Researcher: The target is a cupin domain-containing protein: MEAQDLNIAHHFGGGVYAKETHVKAGQVLVQHKHEHAHLSVLACGTVEVLVGGARSIVAGPACLTIEAGKHHGIRALTDVVWYCIHSTDCTDPQEVDEVLIADGTDAGEMQAIARGLA

The starting minibinder has 94 residues: NPNKDFTPGDIIISVDEEGDVSVIFQSHRDSMSLVVDEDINVLEFKHNLLPGFGAEALTDDIIEFAEFFGGLSEERLRKLRRVLRRLLREAMNQ

Backbone model:
Amino acid sequence: MEAQDLNIAHHFGGGVYAKETHVKAGQVLVQHKHEHAHLSVLACGTVEVLVGGARSIVAGPACLTIEAGKHHGIRALTDVVWYCIHSTDCTDPQEVDEVLIADGTDAGEMQAIARGLA
Amino acid sequence: NPNKDFTPGDIIISVDEEGDVSVIFQSHRDSMSLVVDEDINVLEFKHNLLPGFGAEALTDDIIEFAEFFGGLSEERLRKLRRVLRRLLREAMNQ
Repeated sequence: MEAQDLNIAHHFGGGVYAKETHVKAGQVLVQHKHEHAHLSVLACGTVEVLVGGARSIVAGPACLTIEAGKHHGIRALTDVVWYCIHSTDCTDPQEVDEVLIADGTDAGEMQAIARGLA
Repeated sequence: NPNKDFTPGDIIISVDEEGDVSVIFQSHRDSMSLVVDEDINVLEFKHNLLPGFGAEALTDDIIEFAEFFGGLSEERLRKLRRVLRRLLREAMNQ
């Protein structure tokens, strides 16, 4: 098996960011915990969702709320298209992940903390 | 330490029929891909990790979710954690 690049597209509009991820059947996608709840959309396909240790099966189209601070991931049972939706004024795909994290930290410490320097 | 648990990016974990494990991490800035066999011998490791990358946080997330979704024995999980720590430490010290 050889590693493959993630298939991700970024969408911005109206103060909303949507991260589109394509996951092949059998793969697990893990998303880090967020300080704020957000919506996720399963556009097509079927997933096993793991949130806070609870498992469920969801077939798209479906929209889910992911509560703040919970571990969550999906295991694709078919090929799927998955969206994570966040409110943000950011419109730059090169910065959006850090902007979503920075809402909870001092700007002067952000880089060292985000990189896990102890 | 407010952002220690918030590594910005996505992780994909796959286990094939032969027991090979693929782990991919991708963010706007940093990336890593690792393939190991059923005995956790490294088959492929590629990375582009900038100084200060949260290697321990990434390792913890990979192991936690590999454990939650199953497919790897406790022995394989311990070996995978050890290998991830070694590889990421070496990558960060280049």

Where do they meet?

Modeller: The binder's first strand pairs with the target strand carrying V28 and V30. Its first helix covers target L50 and G73, and its sheet meets the target's N-terminus. All structures and outcomes here are computed, with no experimental confirmation. Each candidate is compared with the reference, the best design so far.

Researcher: What's the binding verdict on F68E?

Modeller: Indifferent: no real change is predicted. On the helix, glutamate keeps the contact with target L50 and gains a salt bridge to target R55, while a bridge to target E98 disappears elsewhere.

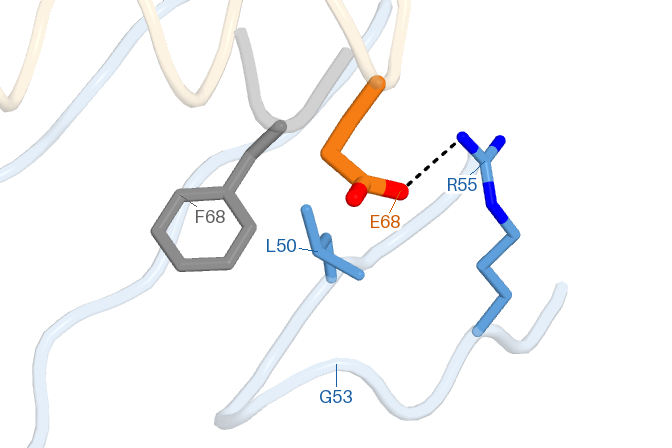
F68E beside target L50 and R55, with the old side chain gray, the new one orange and target residues blue. Here and below, any dashes link polar atoms that lie close in one sampled model; the description keeps to bonds found in a majority of the models.

Researcher: Should G52E go into affinity maturation?

Modeller: Optional; predicted binding seems unaffected. The pose shifts, but neither residue at this loop position makes steady contact with the target.

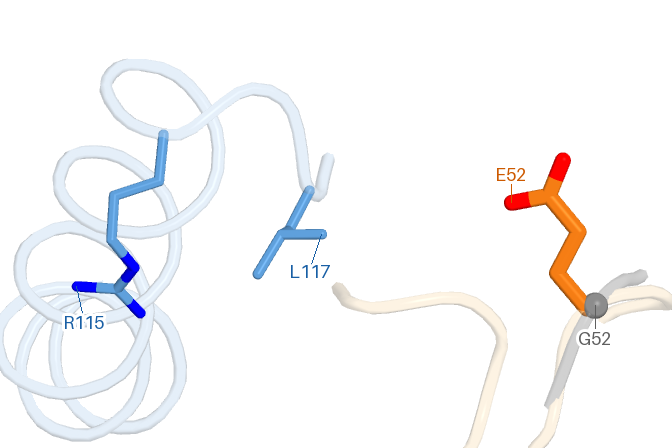
G52E with target R115 and L117.

Researcher: Should N3S bind worse than the reference?

Modeller: No, about the same is expected. The loop asparagine only grazes target T105 and I113, so serine probably gives up little by losing touch.

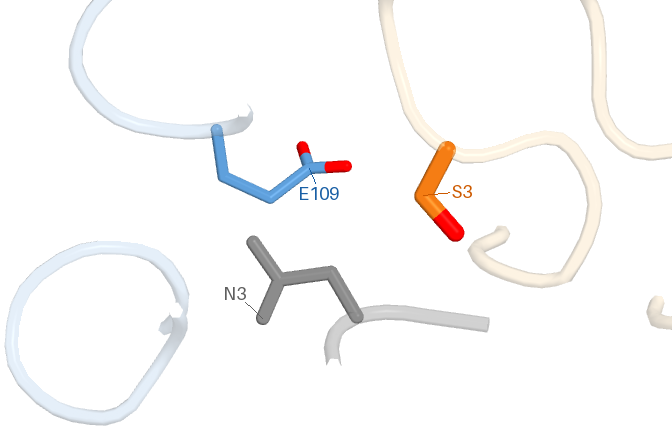
N3S with target E109, the old binder laid onto the new pose.

Researcher: Would D5E with R29V bind less well?

Modeller: No, about as well in the prediction. These loop swaps remove a faint contact with target K33 and a salt bridge to target E98, suggesting that neither is essential here.

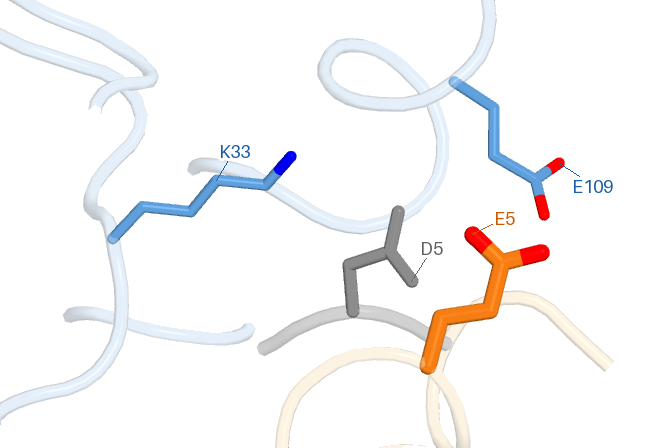
D5E with target K33 and E109.

Researcher: Would D10G with F65K make a stronger or weaker binder?

Modeller: Far weaker is the prediction, with no reliable pose. In the reference, binder D10 forms a salt bridge from the first strand to target K19, and binder F65 nestles against target V30, L50 and H71 through G73. Losing the bridge or putting a charge on that largely nonpolar patch could each be responsible.

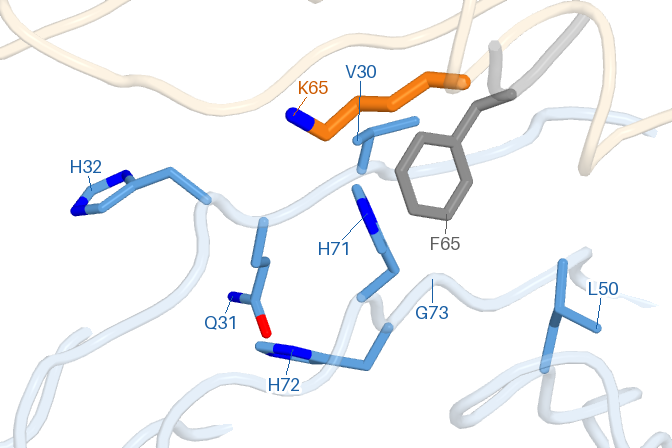
F65K laid onto the earlier pose, with target V30, L50 and H71.

Researcher: Suppose someone swaps in I13K. Is that an upgrade?

Modeller: No, a predicted downgrade, and the pose becomes uncertain. Binder I13 pairs backbone to backbone with target V28. Lysine favors strands less than isoleucine does and adds a charge, which may unsettle that pairing.

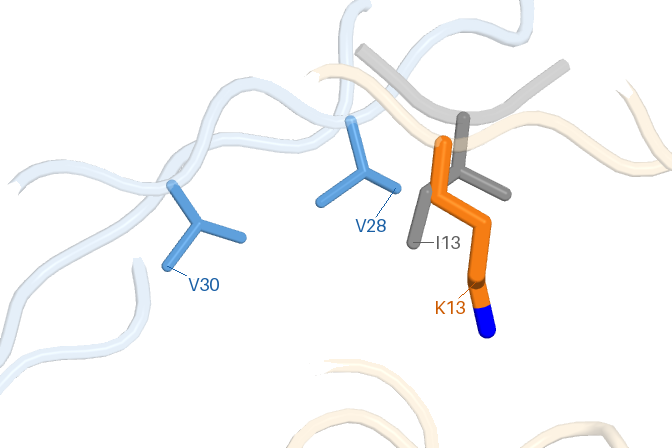
I13K with target V28 and V30.

Researcher: What's the verdict on I11W with G52Y?

Modeller: Unfavorable: weaker predicted binding, without a dependable pose. Binder I11 pairs with and rests against target V30, whereas binder G52 has no steady partner. Tryptophan may crowd the paired strands, but neither swap is tested alone.

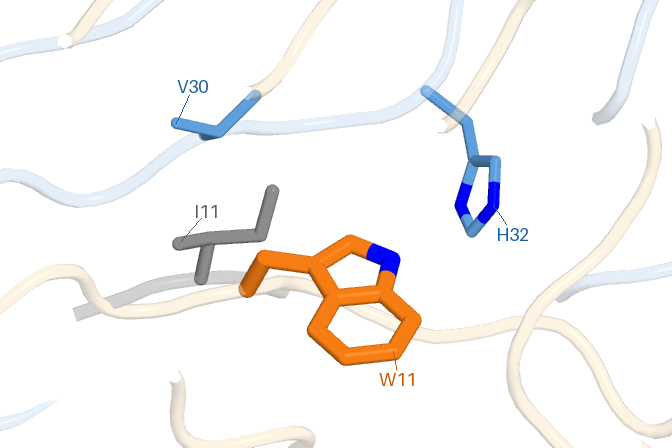
I11W with target V30 and H32.

Researcher: Should F53D go into affinity maturation?

Modeller: No; it seems to undermine predicted binding and leaves the pose unresolved. This loop phenylalanine has no lasting target contact, so the contacts don't explain the loss.

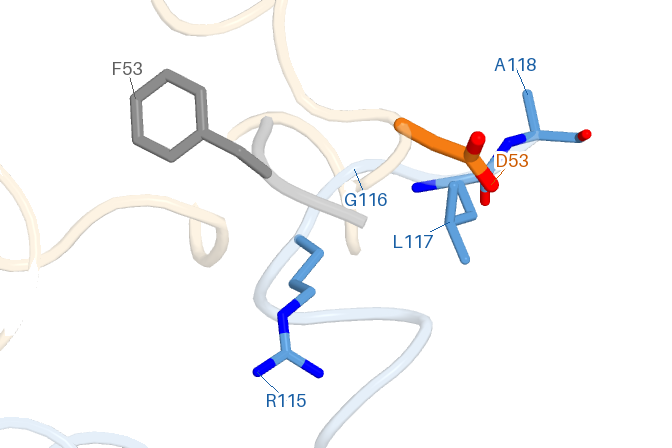
F53D laid onto the earlier pose, with target R115 through A118.

Researcher: Should F6Y bind worse than the reference?

Modeller: No, it is expected to bind better, and it becomes the reference. The loop phenylalanine touches target H32, K33 and I101; tyrosine keeps only H32. However, the pose shifts: binder P8 reaches target H32 and binder H28 hydrogen-bonds to target E98, while some other contacts lapse. The gain may come from that rearrangement.

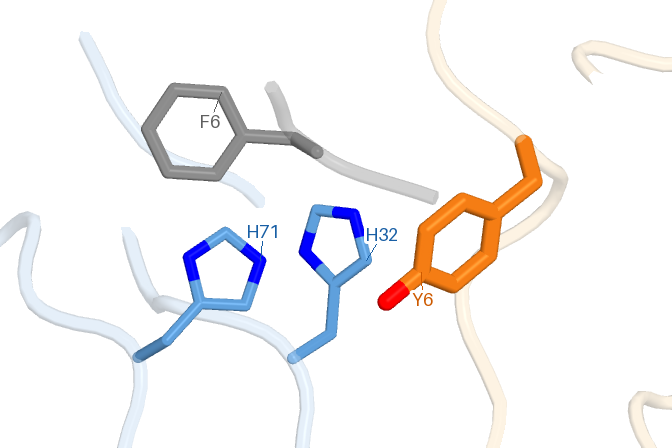
F6Y with target H32 and H71, the old binder laid onto the new pose.

Researcher: Would D5T bind less well?

Modeller: Yes, less well, as modelled. In the new reference, binder D5 hydrogen-bonds to target H32. Neutral, branched threonine loses that bond, and binder H28 loses its bond to target E98, plausibly explaining the drop.

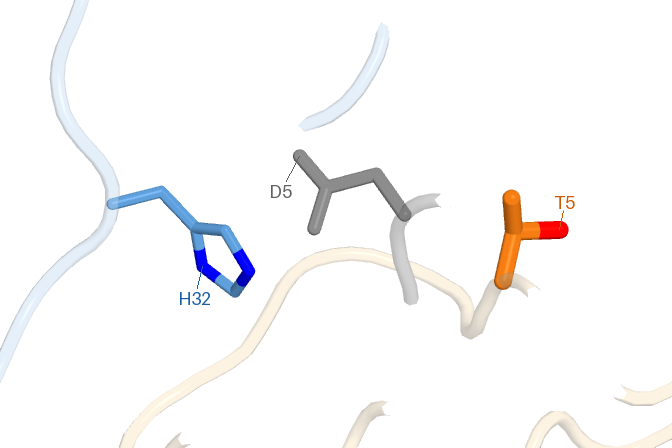
D5T with target H32.

Researcher: Would you call I12L stronger or weaker?

Modeller: Much stronger in the prediction, so it is carried forward. In the reference, this first-strand isoleucine touches only target Q27, while leucine reaches target Q4, L6, Q27 and L29. Branching farther from the backbone seems to fit better between the target's strand and N-terminus.

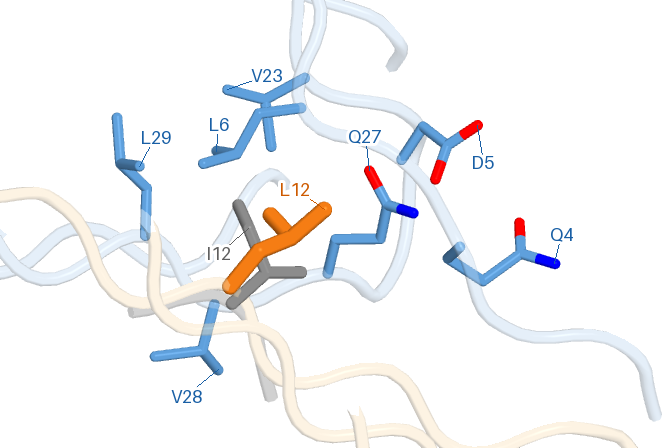
I12L with target Q4, L6, Q27 and L29.

Researcher: Would I11A be an upgrade?

Modeller: No, more of a wash for predicted binding. Alanine loses the packing against target V30 but keeps the backbone hydrogen bond, which may be what matters here. Isoleucine stays.

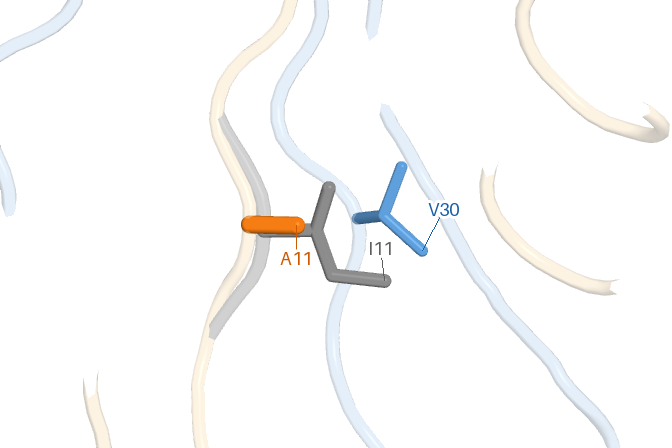
I11A with target V30.

Researcher: What's the verdict on I24S with G71M?

Modeller: Favorable: stronger predicted binding, and both swaps enter the reference. On the second strand, serine trades packing against target Q4 and L6 for a hydrogen bond to the backbone of Q4. Methionine reaches from a loop to target V28, adding a nonpolar contact that glycine lacks. Either or both could supply the gain.

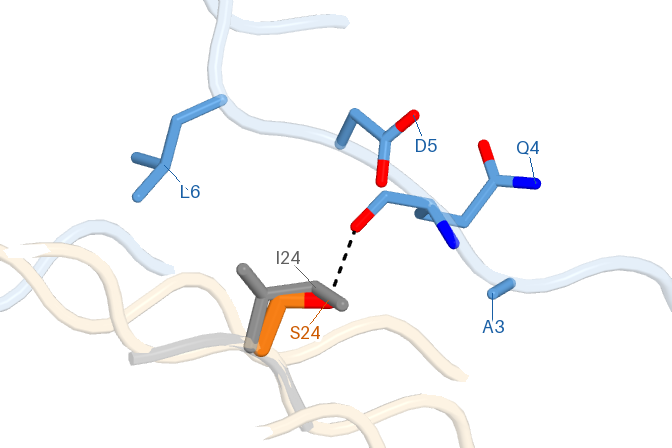
I24S with target A3 through L6.

Researcher: Should F68S go into affinity maturation?

Modeller: Optional; computed binding seems unaffected, so the reference stands. Serine gives up packing against target L50 and R55 but retains the backbone hydrogen bond to R55. As with glutamate, the ring appears dispensable.

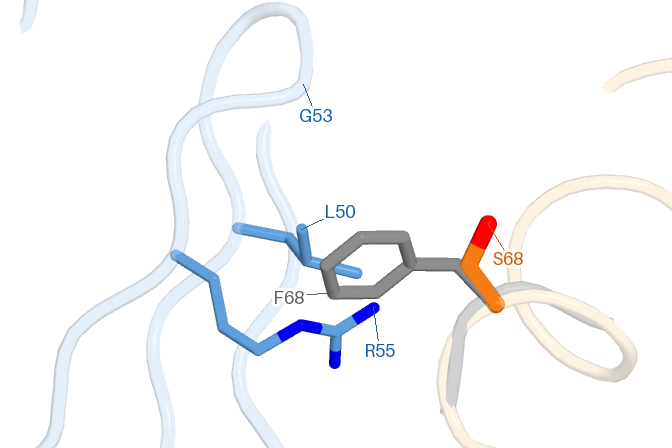
F68S with target L50 and R55.

Researcher: Should F69I with M71H bind worse?

Modeller: Yes, it is predicted to be worse than the reference. From the helix, binder F69 spans target V28, E48, L50 and G73 through R75; the smaller isoleucine reaches only V28. Histidine also loses methionine's contact with target V28. Reduced coverage is a likely cause, though the two effects can't be separated.

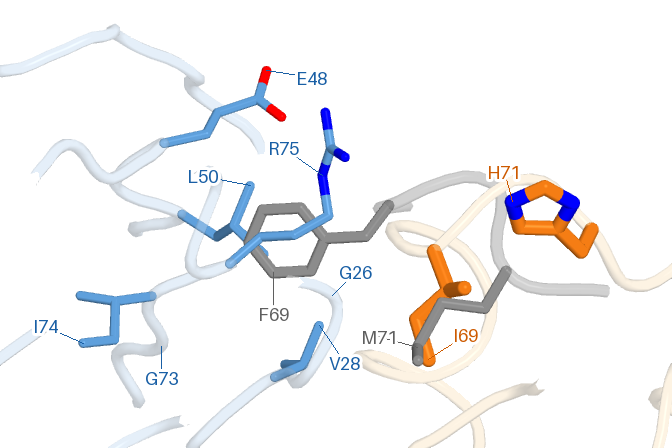
F69I and M71H with target V28, L50 and G73 through R75.

Researcher: Would S14F with S22R bind less well?

Modeller: Yes, far less well by prediction. In the binder's sheet, S14 hydrogen-bonds to target Q27 and S22 to the backbone of target Q4. Phenylalanine merely rests against Q27, and arginine finds no steady partner. One or both may be too bulky for this polar spot.

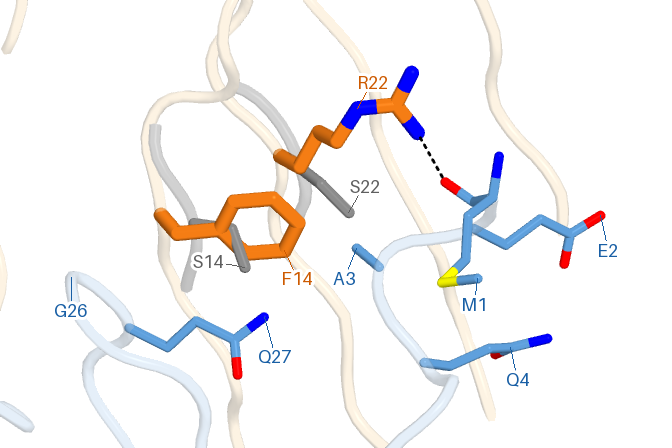
S14F and S22R with target M1, Q4 and Q27.

Researcher: Which candidate is best overall?

Modeller: The one carrying F6Y, I12L, I24S and G71M, which has a confidently modelled interface and is predicted to bind far better than the start: NPNKDYTPGDILISVDEEGDVSVSFQSHRDSMSLVVDEDINVLEFKHNLLPGFGAEALTDDIIEFAEFFGMLSEERLRKLRRVLRRLLREAMNQ

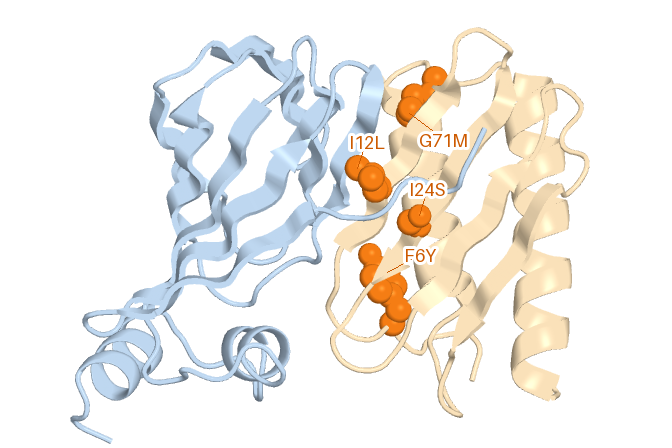
The final complex, with the target pale blue, the binder pale orange and side chains that differ from the start as orange spheres.

Researcher: What does this target want from a binder?

Modeller: The predictions favor a strand paired with target V28 and V30, with leucine at binder position 12, isoleucine at 13, and isoleucine or alanine at 11. Near target H32, they prefer binder Y6 and D5. Paired swaps suggest, less directly, keeping binder D10 opposite target K19, large nonpolar side chains at 65, 69 and 71, and small hydrogen-bonding ones at 14, 22 and 24.

Binder positions 3 and 68 appear tolerant. The predictions disfavor lysine at 13, threonine at 5 and aspartate at 53. With the caution that paired swaps require, they also argue against charge at 65 and bulk at 11, 14 or 22.